Binder designs against an aspartate aminotransferase family protein

The target is an aspartate aminotransferase family protein from an Acidimicrobiaceae bacterium.

Target sequence: MATAVAVANMTAMRDEGVMQHVLDTEGYFTDQLRAMGEAHACVREVRGTGFFYAVDLCADSGSDRDLSTTQEAGLRGGTLGGMVREERMTVRPDDRGYTGLTISPPLVADRTVIDDLVARVDRVADRIDAWLAGND

Starting minibinder sequence: SREELLLAFYLAWSIFQLFFQYLFRHAKDDDQYDRIDEVYDEFYEEAERLAEDFERILREGESPEEILEELERFLQEALEEADELYEEFFA

Predicted structure:
Amino acid sequence: MATAVAVANMTAMRDEGVMQHVLDTEGYFTDQLRAMGEAHACVREVRGTGFFYAVDLCADSGSDRDLSTTQEAGLRGGTLGGMVREERMTVRPDDRGYTGLTISPPLVADRTVIDDLVARVDRVADRIDAWLAGND
Amino acid sequence: SREELLLAFYLAWSIFQLFFQYLFRHAKDDDQYDRIDEVYDEFYEEAERLAEDFERILREGESPEEILEELERFLQEALEEADELYEEFFA
Repeated sequence: MATAVAVANMTAMRDEGVMQHVLDTEGYFTDQLRAMGEAHACVREVRGTGFFYAVDLCADSGSDRDLSTTQEAGLRGGTLGGMVREERMTVRPDDRGYTGLTISPPLVADRTVIDDLVARVDRVADRIDAWLAGND
Repeated sequence: SREELLLAFYLAWSIFQLFFQYLFRHAKDDDQYDRIDEVYDEFYEEAERLAEDFERILREGESPEEILEELERFLQEALEEADELYEEFFA
């Protein structure tokens, strides 16, 4: 009760100008997420707008090399889920097409919430890079 | 209007995300985490379907009132379940 009320009150207090804030925060989030992706060999592409974003994985973005069947099976078989779980966030592995992460950010929140989210995704990407180096 | 509908969706999405973010971060053990995760995943699937319907309604010019009612029900149900988890685990 108290936690839900606190969260609702915080979002309601940004009511005026909320759409402009969402647009500004979307741009900020997208820039930060793309910069994160560019810093990691395991990230092929960051895509999406608005409500849902995806981080698509690969074996090496520099050479545009796909994950091997073994790497993909390992990541989908619980490894990626465990990495995300350890960061305690709402981000999820995406198993409906490409191997990757699905992100639905709270764009009405302030930038400190966005920074924390991207930092957690960045740490997952670090772990994926390390894991891929040991699982070729 | 289209802008008001977008705002309603962004607000609902953010509230849903922020509450579950709090729950995940404060889960004390794997059992609490797994309970929160199961509830979140169920509502996440509903959220994806609502987003697809929203896009279709905008593209096809259908009435937005039904999607707003669905969004309100989704948010109420998700927050009620999240609040029950909070009361069970942390109160």

All structures and binding effects described here are computed, not measured.

The first design carries the binder mutations D37Q and Y40E, both in helix 2, and scores far below the starting sequence, which remains the incumbent. Asp37 forms a salt bridge with target Arg92, and Tyr40 lies against target Thr90 and Arg92. Gln37 gives up the charge pair, while Glu40 only grazes the surface the ring covered. Either loss could be responsible.

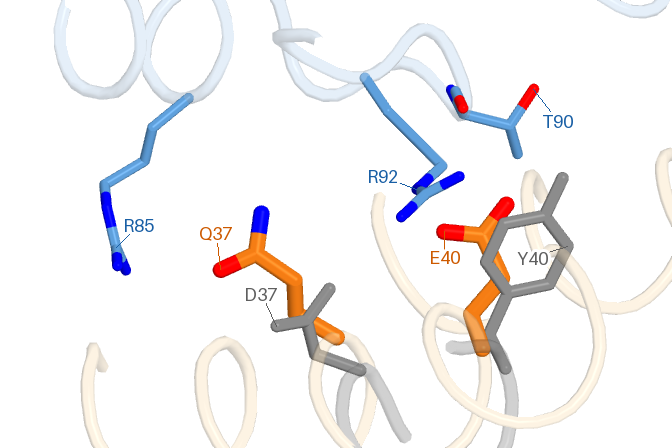
D37Q and Y40E beside target Arg85, Thr90 and Arg92, with old side chains gray, new ones orange and target residues blue. Dashes in these pictures mark polar contacts in a single prediction; some don't hold up in repeat predictions, and the text doesn't count them.

R25E, at the end of helix 1, is predicted to be tolerated, and the incumbent stands. Arg25 pairs with target Asp116 but sits near the like charge of target Arg120. Glu25 pairs with Arg120 instead, so this mixed patch appears to accommodate either charge.

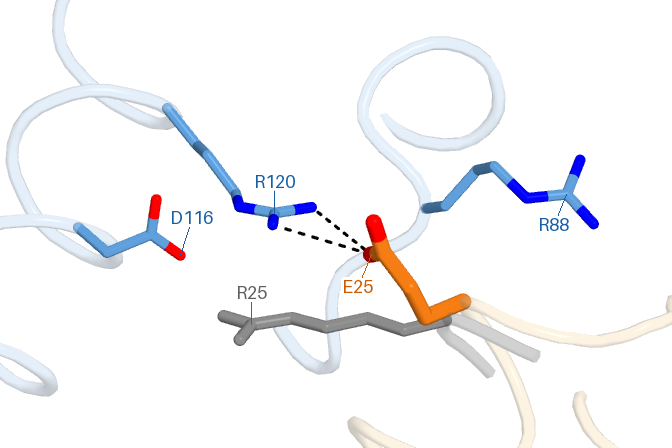
R25E with target Arg88, Asp116 and Arg120.

Y33A in helix 2, combined with D83E in helix 3, gives a poorer predicted binder. Tyr33 rests against target Arg85 and Arg88, whereas alanine reaches only Arg85. The binder also settles differently, losing the salt bridge from its Asp30 to Arg85, though its Asp37 gains one. Position 83 only brushes target Met1 in either form, making the missing ring the likelier cause.

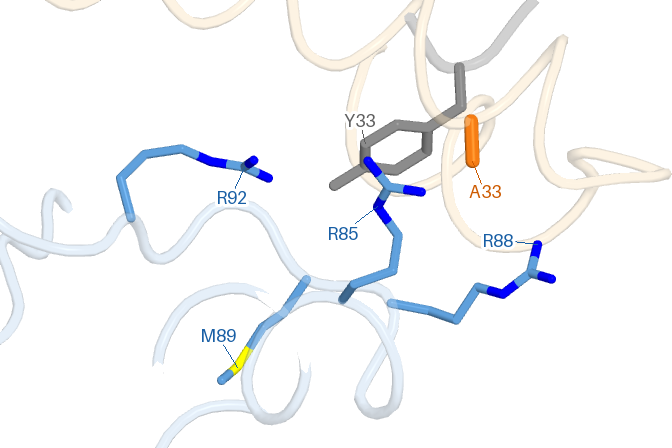
Y33A with target Arg85, Arg88, Met89 and Arg92.

E87D leaves the score about level and is not kept. Glu87, in helix 3, makes only marginal contact with target Met1, and the shorter aspartate has no lasting partner. There seems little here to lose.

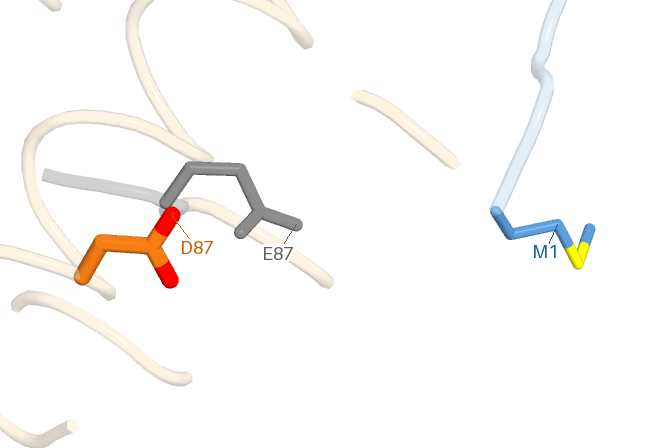
E87D with target Met1.

Pairing W13L in helix 1 with Y44F in helix 2 brings no clear predicted change, so the starting design stays. Trp13 spans target Phe51, Phe52 and Ser104, while leucine retains only Phe52. Phe44 keeps the tyrosine's contacts with target Phe52 and Thr102 and adds Ser104. The binder shifts, and its Phe9 and Tyr10 lose some packing. A gain at one position might be masking a loss at the other.

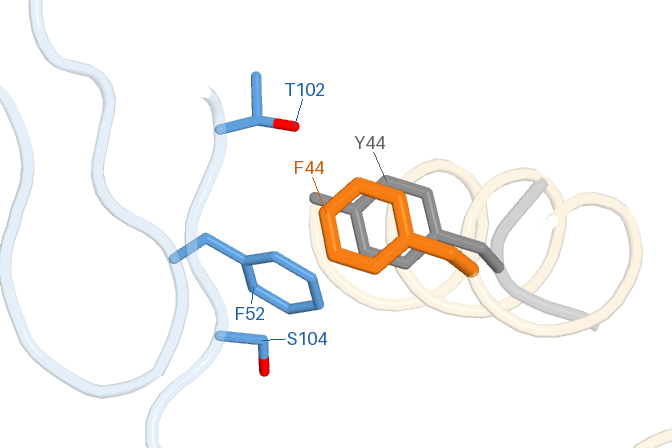
Y44F with target Phe52, Thr102 and Ser104.

Y44F with L5A, in helix 1, scores above the starting design and becomes the incumbent. Neither leucine nor alanine at position 5 engages the target consistently. Phe44 now touches target Arg92 and Ser104 as well as Phe52 and Thr102, and binder Glu45 gains a salt bridge to target Arg96. Removing the hydroxyl may let the ring sit more snugly, although neither mutation is tested alone.

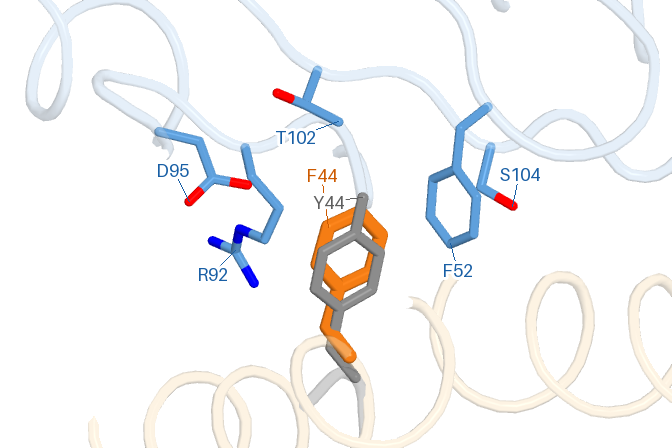
Y44F with target Phe52, Arg92, Asp95, Thr102 and Ser104.

Y22W, in helix 1, is neutral by the score and is set aside. Neither ring holds a contact with the target, so the extra bulk presumably finds nothing to cover.

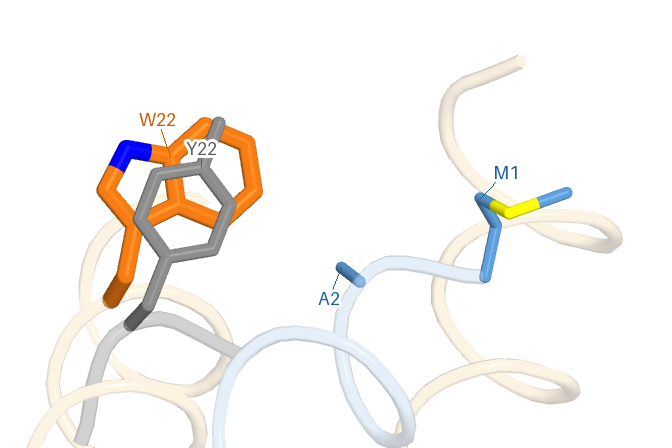
Y22W with target Met1 and Ala2.

F24L in helix 1 and Y40L in helix 2 together score about the same as the incumbent, which stays. Leu24 preserves the backbone hydrogen bond to target Arg88 and the contact with target Thr90, and adds target Met89. Leu40 covers target Thr90 and Arg92 as tyrosine does. Both sites seem to need hydrophobic bulk more than an aromatic ring.

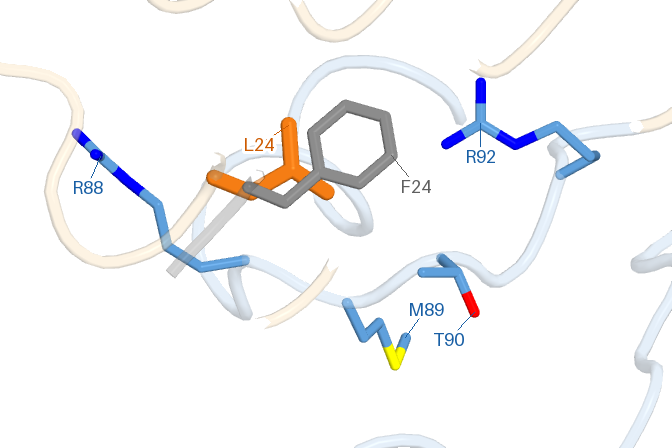
F24L with target Arg88, Met89, Thr90 and Arg92.

Y86F is predicted to be tolerated, without displacing the incumbent. This helix 3 position lies outside the interface with or without its hydroxyl, and the contacts elsewhere are unchanged.

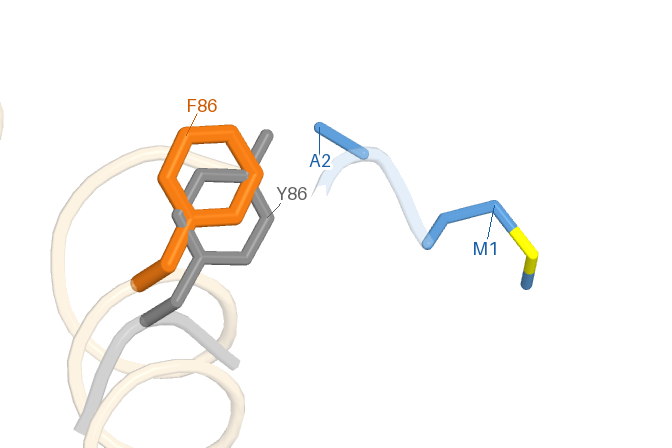
Y86F with target Met1 and Ala2.

The helix 1 mutations S14V and Q17Y bring a predicted loss. Ser14 hydrogen-bonds to the backbone of target Leu107 and Val108, and Gln17 to target Thr90. Valine and tyrosine still fit against this surface but make none of those bonds, and binder Leu18 loses touch with target Pro106 and Ala109. A new bond from binder Trp13 to the backbone of target Ser104 does not appear to compensate. Lost polar pairing and added bulk are both plausible causes.

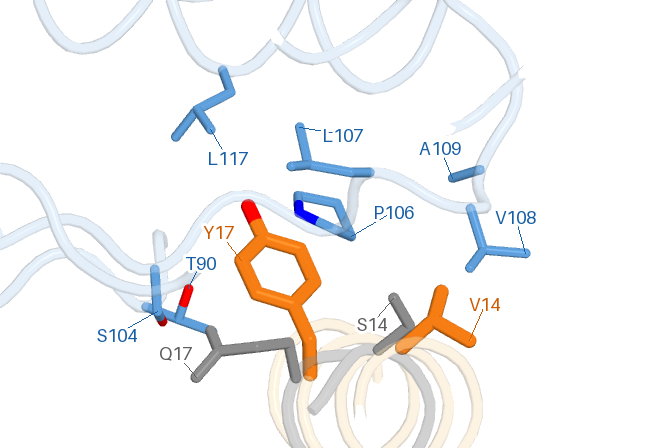
S14V and Q17Y with target Thr90, Ser104, Pro106, Leu107, Val108 and Ala109.

With A51V, in helix 2, the score hardly moves and alanine is retained. Both residues touch target Phe51 and Phe52. The aromatic patch seems to have room for the branched side chain, but offers it no new partner.

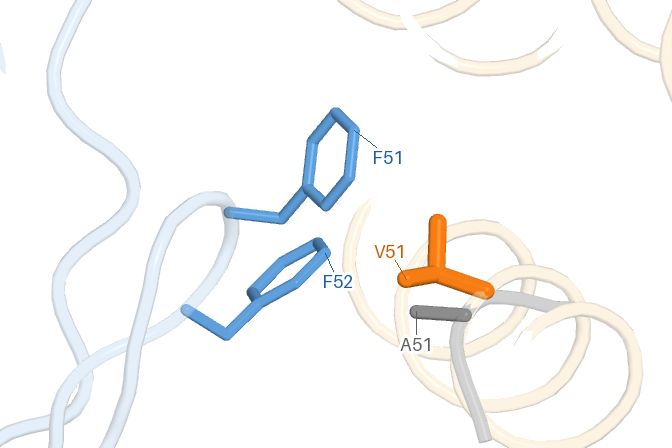
A51V with target Phe51 and Phe52.

R25W and D83H together score on a par with the incumbent and are not carried forward. Trp25 trades the salt bridge to target Asp116 for packing against target Arg120, and binder Gln21 gains hydrogen bonds to the backbone of target Arg88 and Thr90. Position 83 stays clear of the target. As with R25E, the Asp116 pairing looks replaceable.

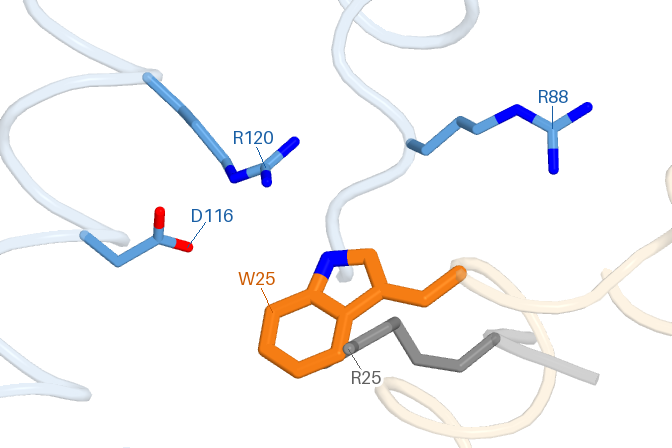
R25W with target Arg88, Asp116 and Arg120.

A27W, in the loop between helices 1 and 2, is superior by the score and joins L5A and Y44F in the incumbent. Ala27 offers just a backbone hydrogen bond to target Arg88. Tryptophan keeps it and lays its ring against target Arg85 and Arg88, whose long side chains suit a broad aromatic surface. Nearby, binder Arg25 gains hydrogen bonds to Arg88 as binder Phe24 loses its own. Binder Tyr33 also leaves Arg88, and binder Asp34 loses its salt bridge to Arg85, so the new packing probably outweighs these costs.

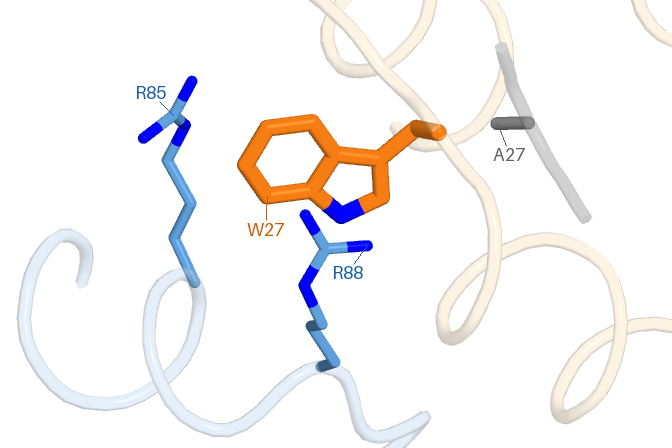
A27W with target Arg85 and Arg88.

F24N produces a large predicted loss. Phe24 covers target Arg88, Met89 and Thr90. Asparagine stays with Arg88, making a backbone hydrogen bond, but leaves the other two. Since leucine is accepted here in an earlier design, the likely problem is the loss of nonpolar cover over Met89 and Thr90.

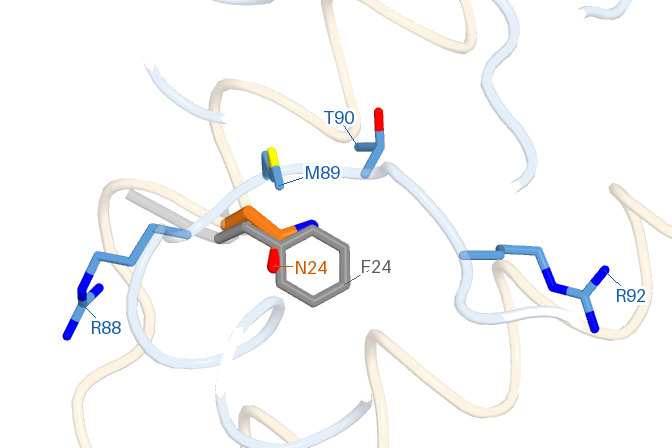
F24N with target Arg88, Met89, Thr90 and Arg92.

E72R makes no appreciable difference to the score, and the incumbent holds. Neither side chain at this helix 3 position has a persistent target partner, which may be why reversing the charge matters so little.

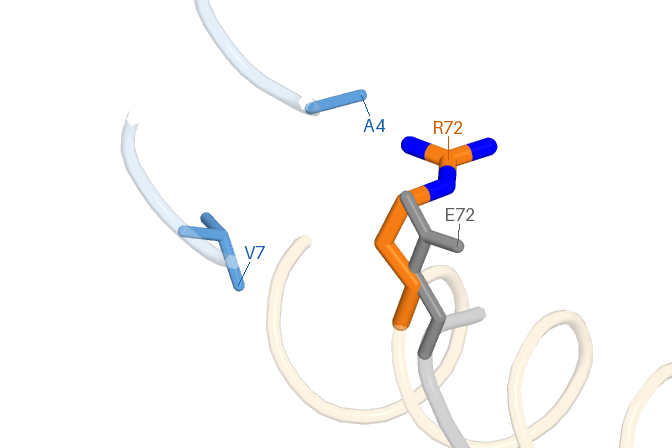
E72R with target Ala4 and Val7.

The helix 2 mutations Y33E and F44E are predicted to be severely damaging. Glu33 keeps the tyrosine's contact with target Arg85 and adds a salt bridge to it. Glu44, however, touches only target Phe52, giving up the phenylalanine's contacts with target Arg92, Thr102 and Ser104. A carboxylate in place of that well-seated ring is the likelier culprit, though removing Tyr33 may contribute.

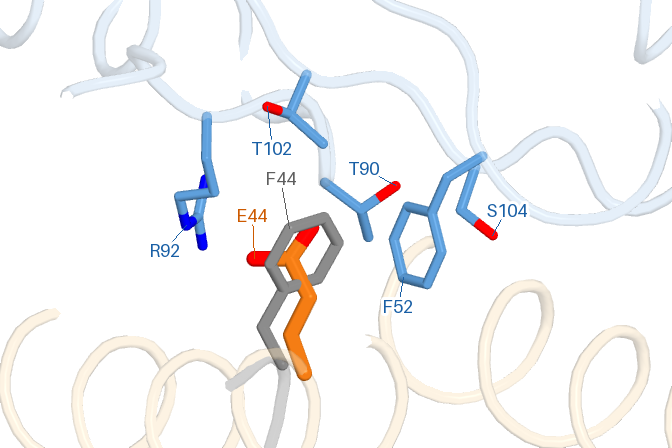
F44E with target Phe52, Thr90, Arg92, Thr102 and Ser104.

L11K, in helix 1, scores much like the incumbent and is not adopted. Leu11 contacts target Val108, whereas lysine lies against target Met10. Its long aliphatic stem may simply exchange one modest hydrophobic contact for another.

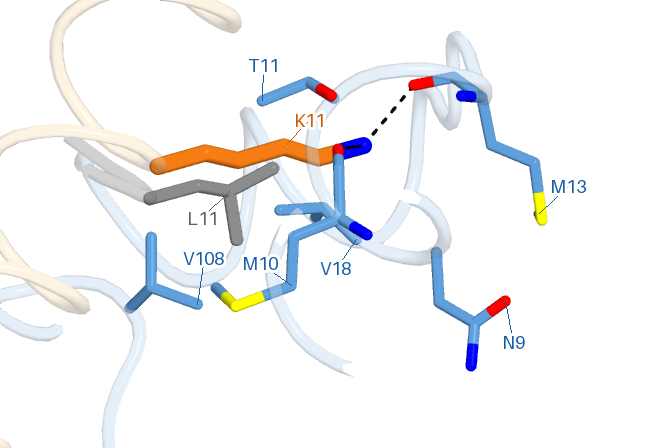
L11K with target Met10 and Val108.

The best design overall carries L5A, Y44F and A27W. It is a better predicted binder than the starting sequence, and its interface is modelled with confidence.

Final sequence: SREEALLAFYLAWSIFQLFFQYLFRHWKDDDQYDRIDEVYDEFFEEAERLAEDFERILREGESPEEILEELERFLQEALEEADELYEEFFA

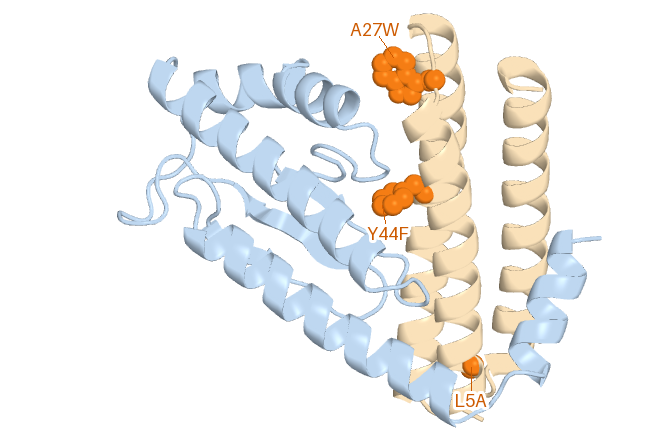
The final complex, with the target pale blue, the binder pale orange and the side chains that differ from the start shown as orange spheres.

For this target, the predictions favor hydrophobic side chains along the stretch from its Arg85 to its Arg92. The clearest evidence comes from single mutations: tryptophan at binder position 27 helps, probably by covering target Arg85 and Arg88, and position 24 needs something like phenylalanine or leucine over target Thr90. Paired mutations suggest keeping tyrosine at 33, tyrosine or leucine at 40, and an aromatic ring at 44, with phenylalanine spanning target Phe52, Arg92, Thr102 and Ser104. Binder Phe9, Tyr10, Trp13, Ala51 and Phe54 complete the modelled packing around target Phe51 and Phe52.

The predictions also favor retaining the binder's polar contacts: Ser14 to the backbone of target Leu107 and Val108, Gln17 to target Thr90, and Asp37 to target Arg92, although none is tested alone. Binder positions 11, 25 and 51 allow some variation, while the changes tried at 22 and in helix 3 bring no predicted gain. The main thing to avoid is replacing the rings at 24, 40 or 44 with polar or acidic side chains. Every design that does so scores far lower, even with target arginines close by.